Q: The target is the PqqA binding protein from Gammaproteobacteria.

Target sequence: MINQSVPPSLNAMFRLQWEQAQDCYVLLFPEGMVKLNGSAGEIMQLVDGINKVSDIINMLNKKFPDAGDLTDDVHEFLIAAYDKKWLYYE

Starting minibinder: MDLEKLKRMAEEVLSEVSDDIVVEVYADEEGKATIEFYQKEGKPTTSGLIKIPAEEAEEYIKERREGLKKLARMALD

A: All structures and binding effects here come from a prediction model, not from laboratory measurement.

Q: Will the target be bound less tightly after the binder mutation T45W?

A: No, far more tightly, the model predicts. This loop position keeps its backbone hydrogen bond to target N37, while tryptophan reaches the target's S39, A40, I43, D73, E76 and F77 and hydrogen-bonds to E76. The large ring probably covers a helical surface that threonine cannot span. This variant becomes the template, the design that further mutations build on.

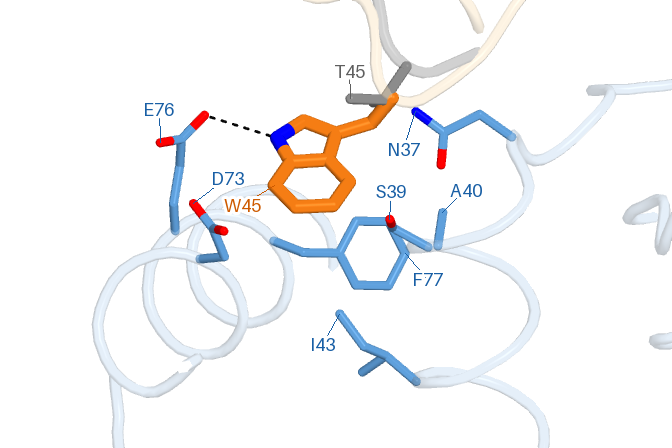
T45W near target N37, E76 and F77, with the old side chain gray, the new one orange and target residues blue. These views use one predicted model apiece and draw its polar contacts as dashes; the text counts only contacts that most of the models share.

Q: Does E59K reduce the binder's affinity?

A: No, predicted affinity stays about the same. Neither side chain at this site in the binder's second helix makes steady contact with the target, which may be why reversing the charge matters little. The template keeps E59.

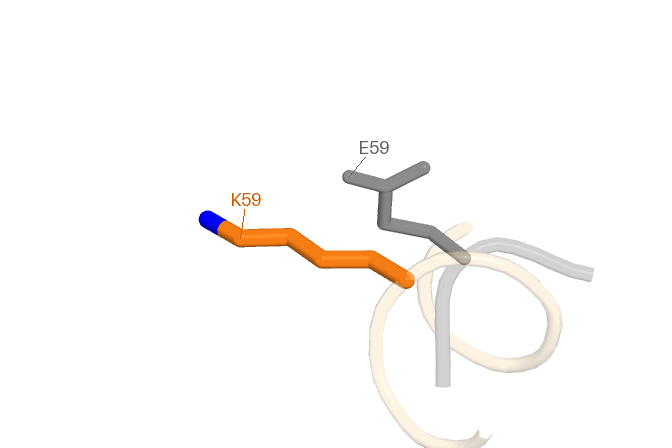
E59K, with no target residue close enough to draw.

Q: What's the likely effect of W45T/D77Y?

A: Likely a loss in binding. Threonine retains the backbone bond to target N37 but gives up the ring's packing and its hydrogen bond to target E76. The binder's last residue only grazes target K84, as aspartate or tyrosine, so the missing ring is the likelier cause.

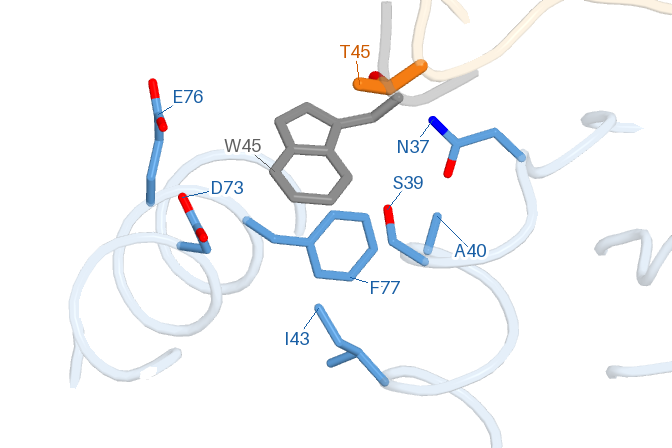
W45T near target N37, E76 and F77.

Q: Is Y26F/K51G likely to make the binder stickier?

A: No, likely less sticky. Phenylalanine lacks the hydroxyl that links binder Y26 to target Q22, and glycine removes binder K51's salt bridge to target E19 and its contact with target M33. Glycine may also loosen the binder's third strand. Either mutation could be responsible.

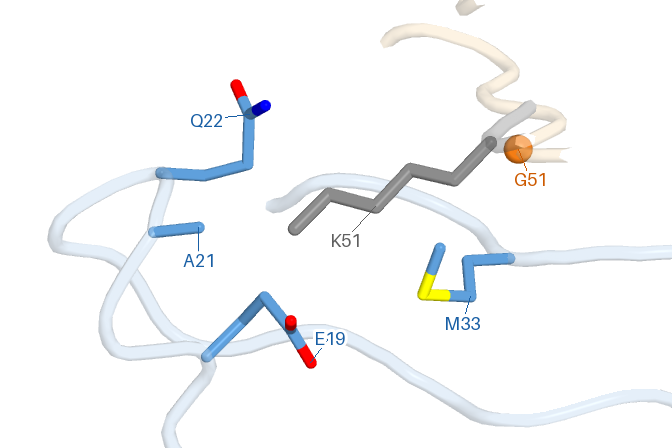
K51G near target E19, Q22 and M33.

Q: How is S47L expected to compare with the template?

A: Binding is likely much impaired. Binder S47, in the third strand, pairs backbone to backbone with target K35. With leucine, the model cannot place the binder reliably, so there are no new contacts to interpret. Crowding by the larger side chain is one possibility.

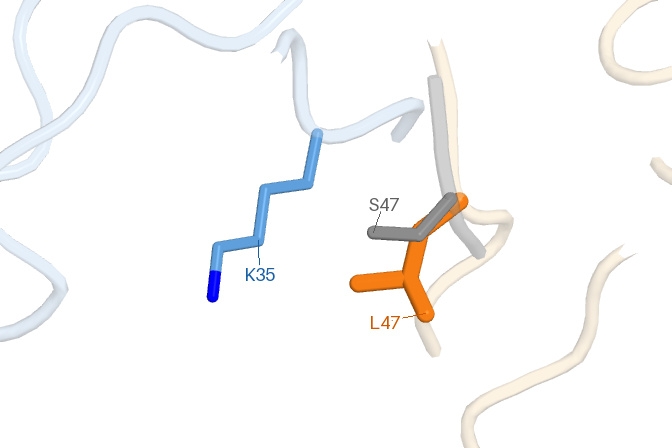
S47L near target K35.

Q: Will the target be bound less tightly after W45D/D77Q?

A: Yes, less tightly in the prediction. Binder D45 still bonds to target N37 through its backbone, but the packing against the target's helices is gone. Binder Q77 only brushes target K84, as aspartate does, which again points toward the lost tryptophan.

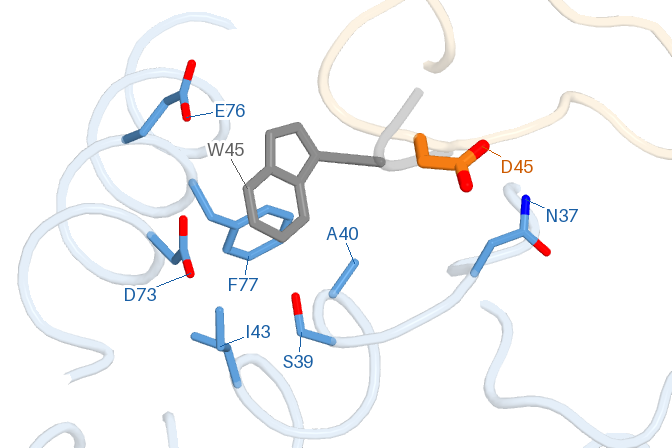
W45D near target N37, D73, E76 and F77.

Q: Does W45Q/L49A reduce affinity?

A: Yes, predicted affinity falls sharply. The variant removes both the tryptophan ring and the leucine that lies against target Q22, M33 and K35, and no dependable bound arrangement emerges. Weakening two packing sites together may be more than the interface can bear.

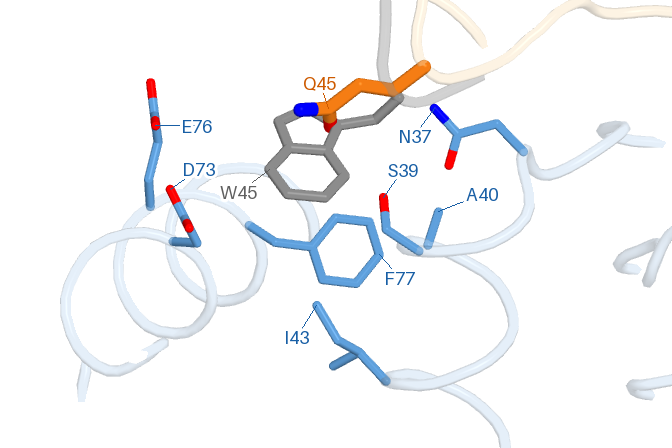
W45Q near target N37, E76 and F77.

Q: What's the likely effect of T46A/D77Q?

A: Likely a gain in binding. In the binder's third strand, alanine keeps threonine's contacts with target L36 and W86 but drops V34, while binder Q77 still only skims target K84. Binder M74 gains contact with target F14 and a backbone hydrogen bond to target W86, though binder W45 loses target S39, I43 and D73. The smaller alanine may let the binder settle differently, but neither mutation is tested alone. Both enter the template.

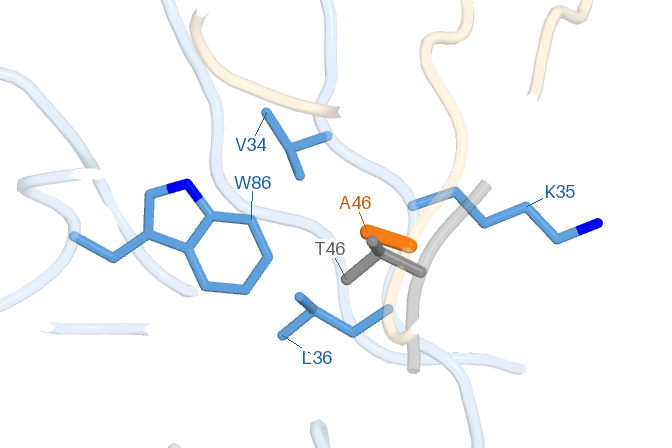
T46A near target V34, L36 and W86.

Q: Is I50L likely to make the binder stickier?

A: Yes, likely stickier. Isoleucine at this strand position hardly reaches target E31, and leucine only grazes target E31 and G32, so direct contacts explain little. Neighbouring binder L49 picks up contact with target K35, hinting that the strand sits better. L50 joins the template.

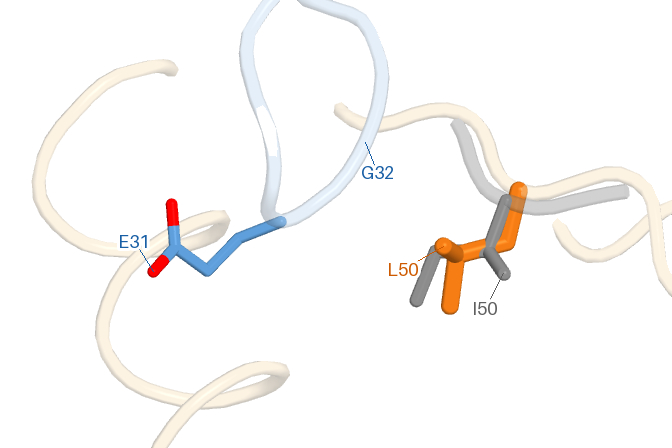
I50L near target E31 and G32.

Q: What is the expected outcome of T34W relative to the template?

A: Binding is likely impaired. Threonine, in the binder's second strand, scarcely meets target Q22, whereas tryptophan rests against target E19, A21 and Q22. However, binder A46 loses target L36 and binder K51 loses target M33. The added bulk seems to buy new contacts at the expense of the existing fit.

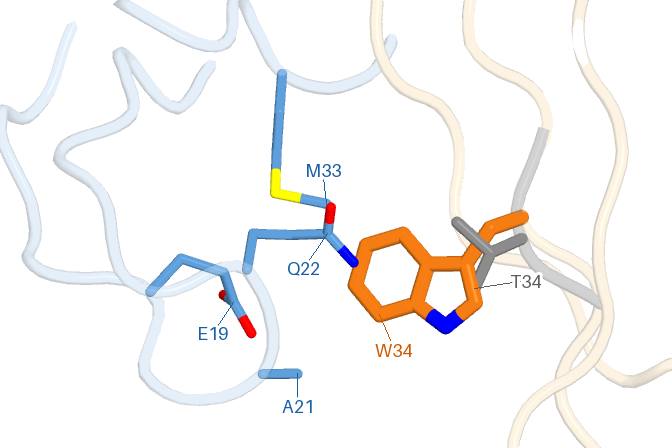
T34W near target E19, A21 and Q22.

Q: Will the target be bound less tightly after L50D?

A: Yes, far less tightly, by prediction. Faint contact with target E31 and G32 gives way to faint contact with M33, and binder L49 loses target K35. These shifts seem too small to explain the drop. Aspartate is charged and a poor strand former, so it may disturb the binder's own structure.

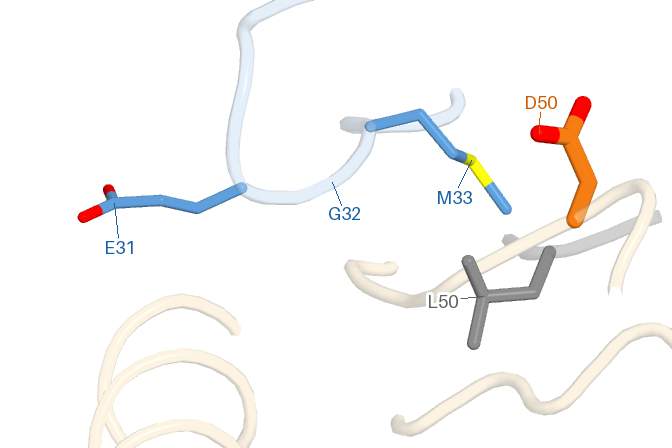
L50D near target E31, G32 and M33.

Q: Does K51V reduce affinity?

A: No, modelled affinity is essentially unchanged. Valine stays against target M33 but loses lysine's salt bridge to target E19 and hydrogen bond to target Q22. Those polar links apparently add little, perhaps because water competes for them. The template keeps K51.

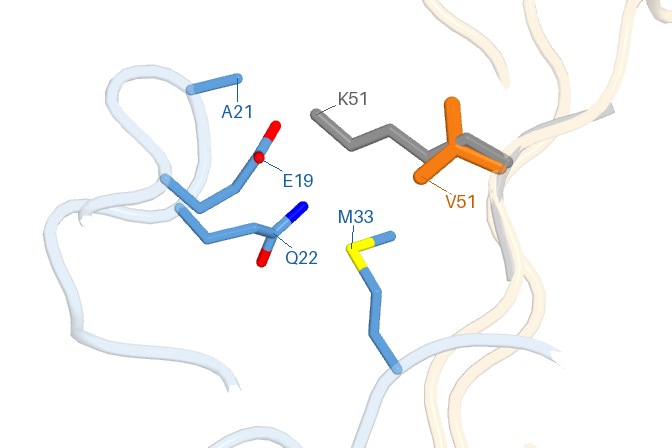
K51V near target E19, Q22 and M33.

Q: What's the likely effect of L50V/A75D?

A: Likely a large loss in binding. Binder position 50 remains at the fringe of target E31. In the binder's third helix, D75 lies against target V34 as alanine does and gains a backbone hydrogen bond to target K84, while binder L76 loses its own. A charge pressed against a nonpolar side chain is plausibly costly, but L50V may contribute too.

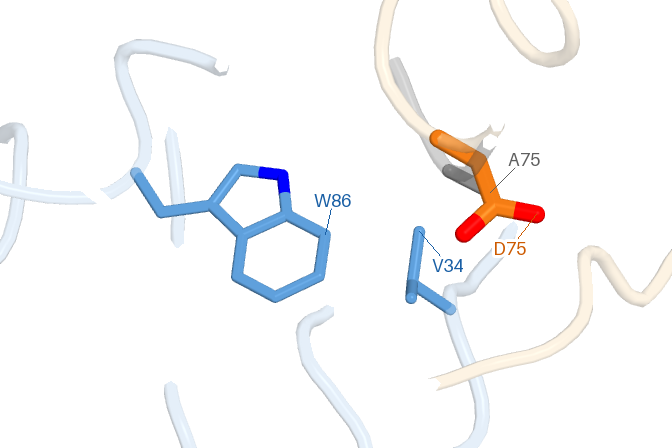
A75D near target V34 and W86.

Q: Is K51Y likely to make the binder stickier?

A: No, likely unchanged. Tyrosine gives up the polar links to target E19 and Q22 and only brushes target M33. Together with K51V, this suggests that lysine's particular contacts are dispensable. The template stays as it is.

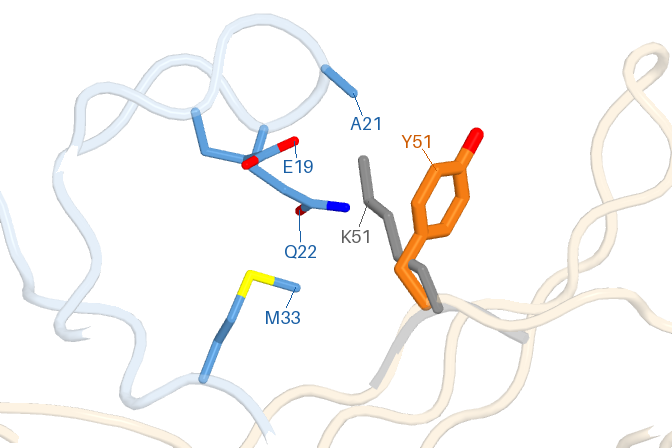
K51Y near target E19, Q22 and M33.

Q: How is L49F expected to fare against the template?

A: Binding is likely much impaired. Phenylalanine keeps leucine's contacts with target Q22, M33 and K35 and the backbone bond to M33, while binder K51 loses target E19 and M33. Since K51Y is tolerated, those losses hardly explain the outcome. The rigid ring may simply fit this spot poorly.

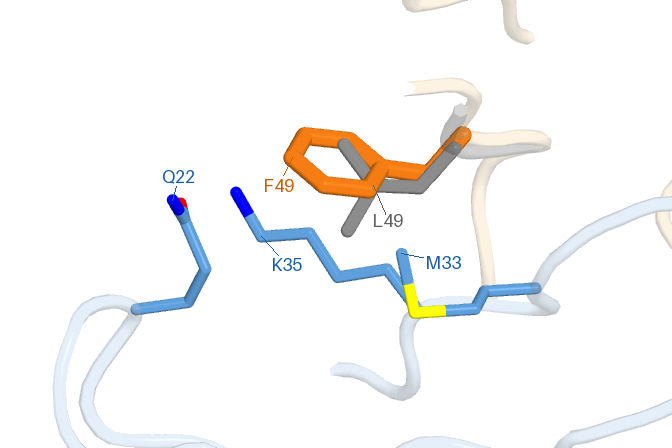
L49F near target Q22, M33 and K35.

Q: Will the target be bound less tightly after L71R?

A: Yes, the expected grip is far weaker. Leucine, in the binder's third helix, nestles against target F29, G32 and M33, and arginine trades that for a hydrogen bond to the backbone of target E31. Binder M74 gains contact with that glutamate, but binder L49 and K51 both lose contacts. A long, charged side chain probably suits this nonpolar patch badly.

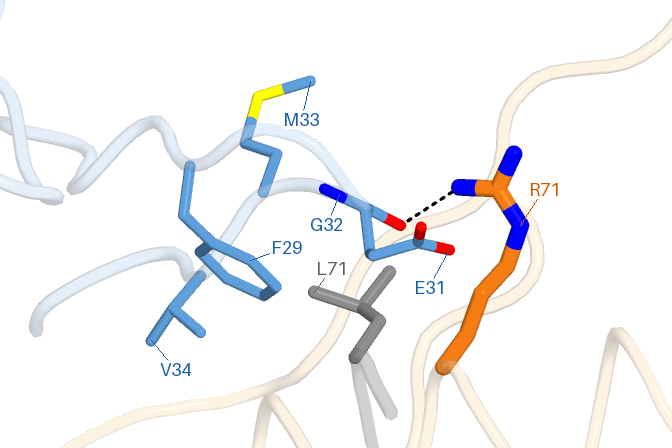
L71R near target F29, E31, G32 and M33.

Q: Does L49A alone reduce affinity?

A: Yes, it reduces the predicted affinity. Alanine keeps the backbone bond to target M33 and still touches M33 and K35, but no longer reaches target Q22. Binder K51 also loses target E19 and M33. Alanine appears too short to fill the space that leucine occupies.

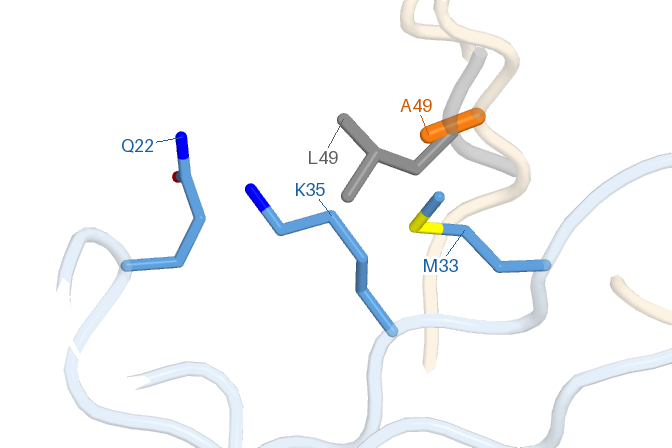
L49A near target Q22, M33 and K35.

Q: What's the likely effect of S47Y/L49I?

A: Likely a large loss in binding. Both positions keep their backbone bonds, and tyrosine adds packing and a hydrogen bond to target K35. Yet that lysine loses its salt bridge with binder E36, isoleucine misses target Q22, and binder K51 parts from target E19. Crowding at binder position 47 would agree with S47L, though the two mutations cannot be separated here.

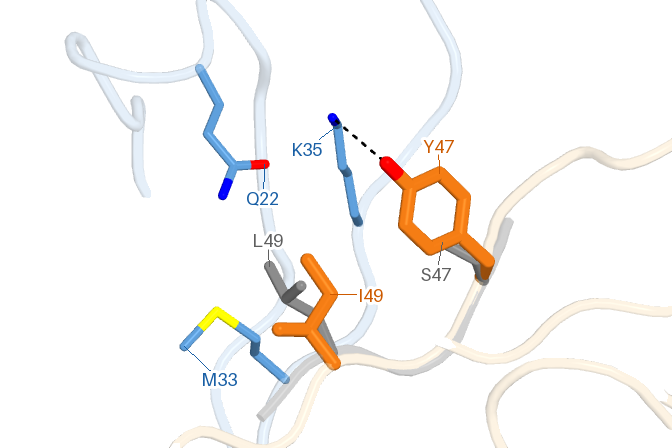
S47Y/L49I near target Q22, M33 and K35.

Q: Which design ranks best overall?

A: The template carrying T45W/T46A/I50L/D77Q, which is predicted to bind far better than the start and has a confidently modelled interface.

Its sequence: MDLEKLKRMAEEVLSEVSDDIVVEVYADEEGKATIEFYQKEGKPWASGLLKIPAEEAEEYIKERREGLKKLARMALQ

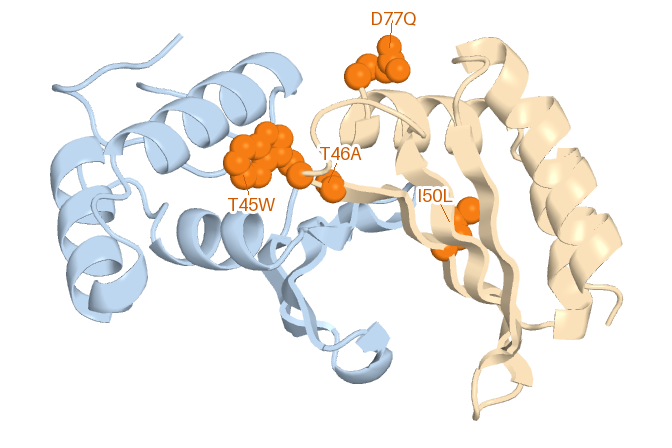
The final complex, with the target pale blue, the binder pale orange and side chains that differ from the start as orange spheres.

Q: What does this target want from a binder?

A: The predictions favor backbone pairing of binder positions 45, 47 and 49 with target N37, K35 and M33, supported by side chains of fitting size. That means tryptophan at binder position 45 against target E76 and F77, a small serine at binder 47, and leucine at binder 49 and 50. Binder A46 against target L36 and W86 is also favored, though tested only alongside D77Q. In the binder's third helix, nonpolar L71, M74 and A75 cover the target's F14, F29, M33 and V34.

Binder positions 51 and 59 tolerate the single mutations tried. The predictions disfavor losing the binder's ring at 45, adding bulk at 34 or 47, shrinking or enlarging the leucine at 49, and placing charge at 50, 71 or probably 75.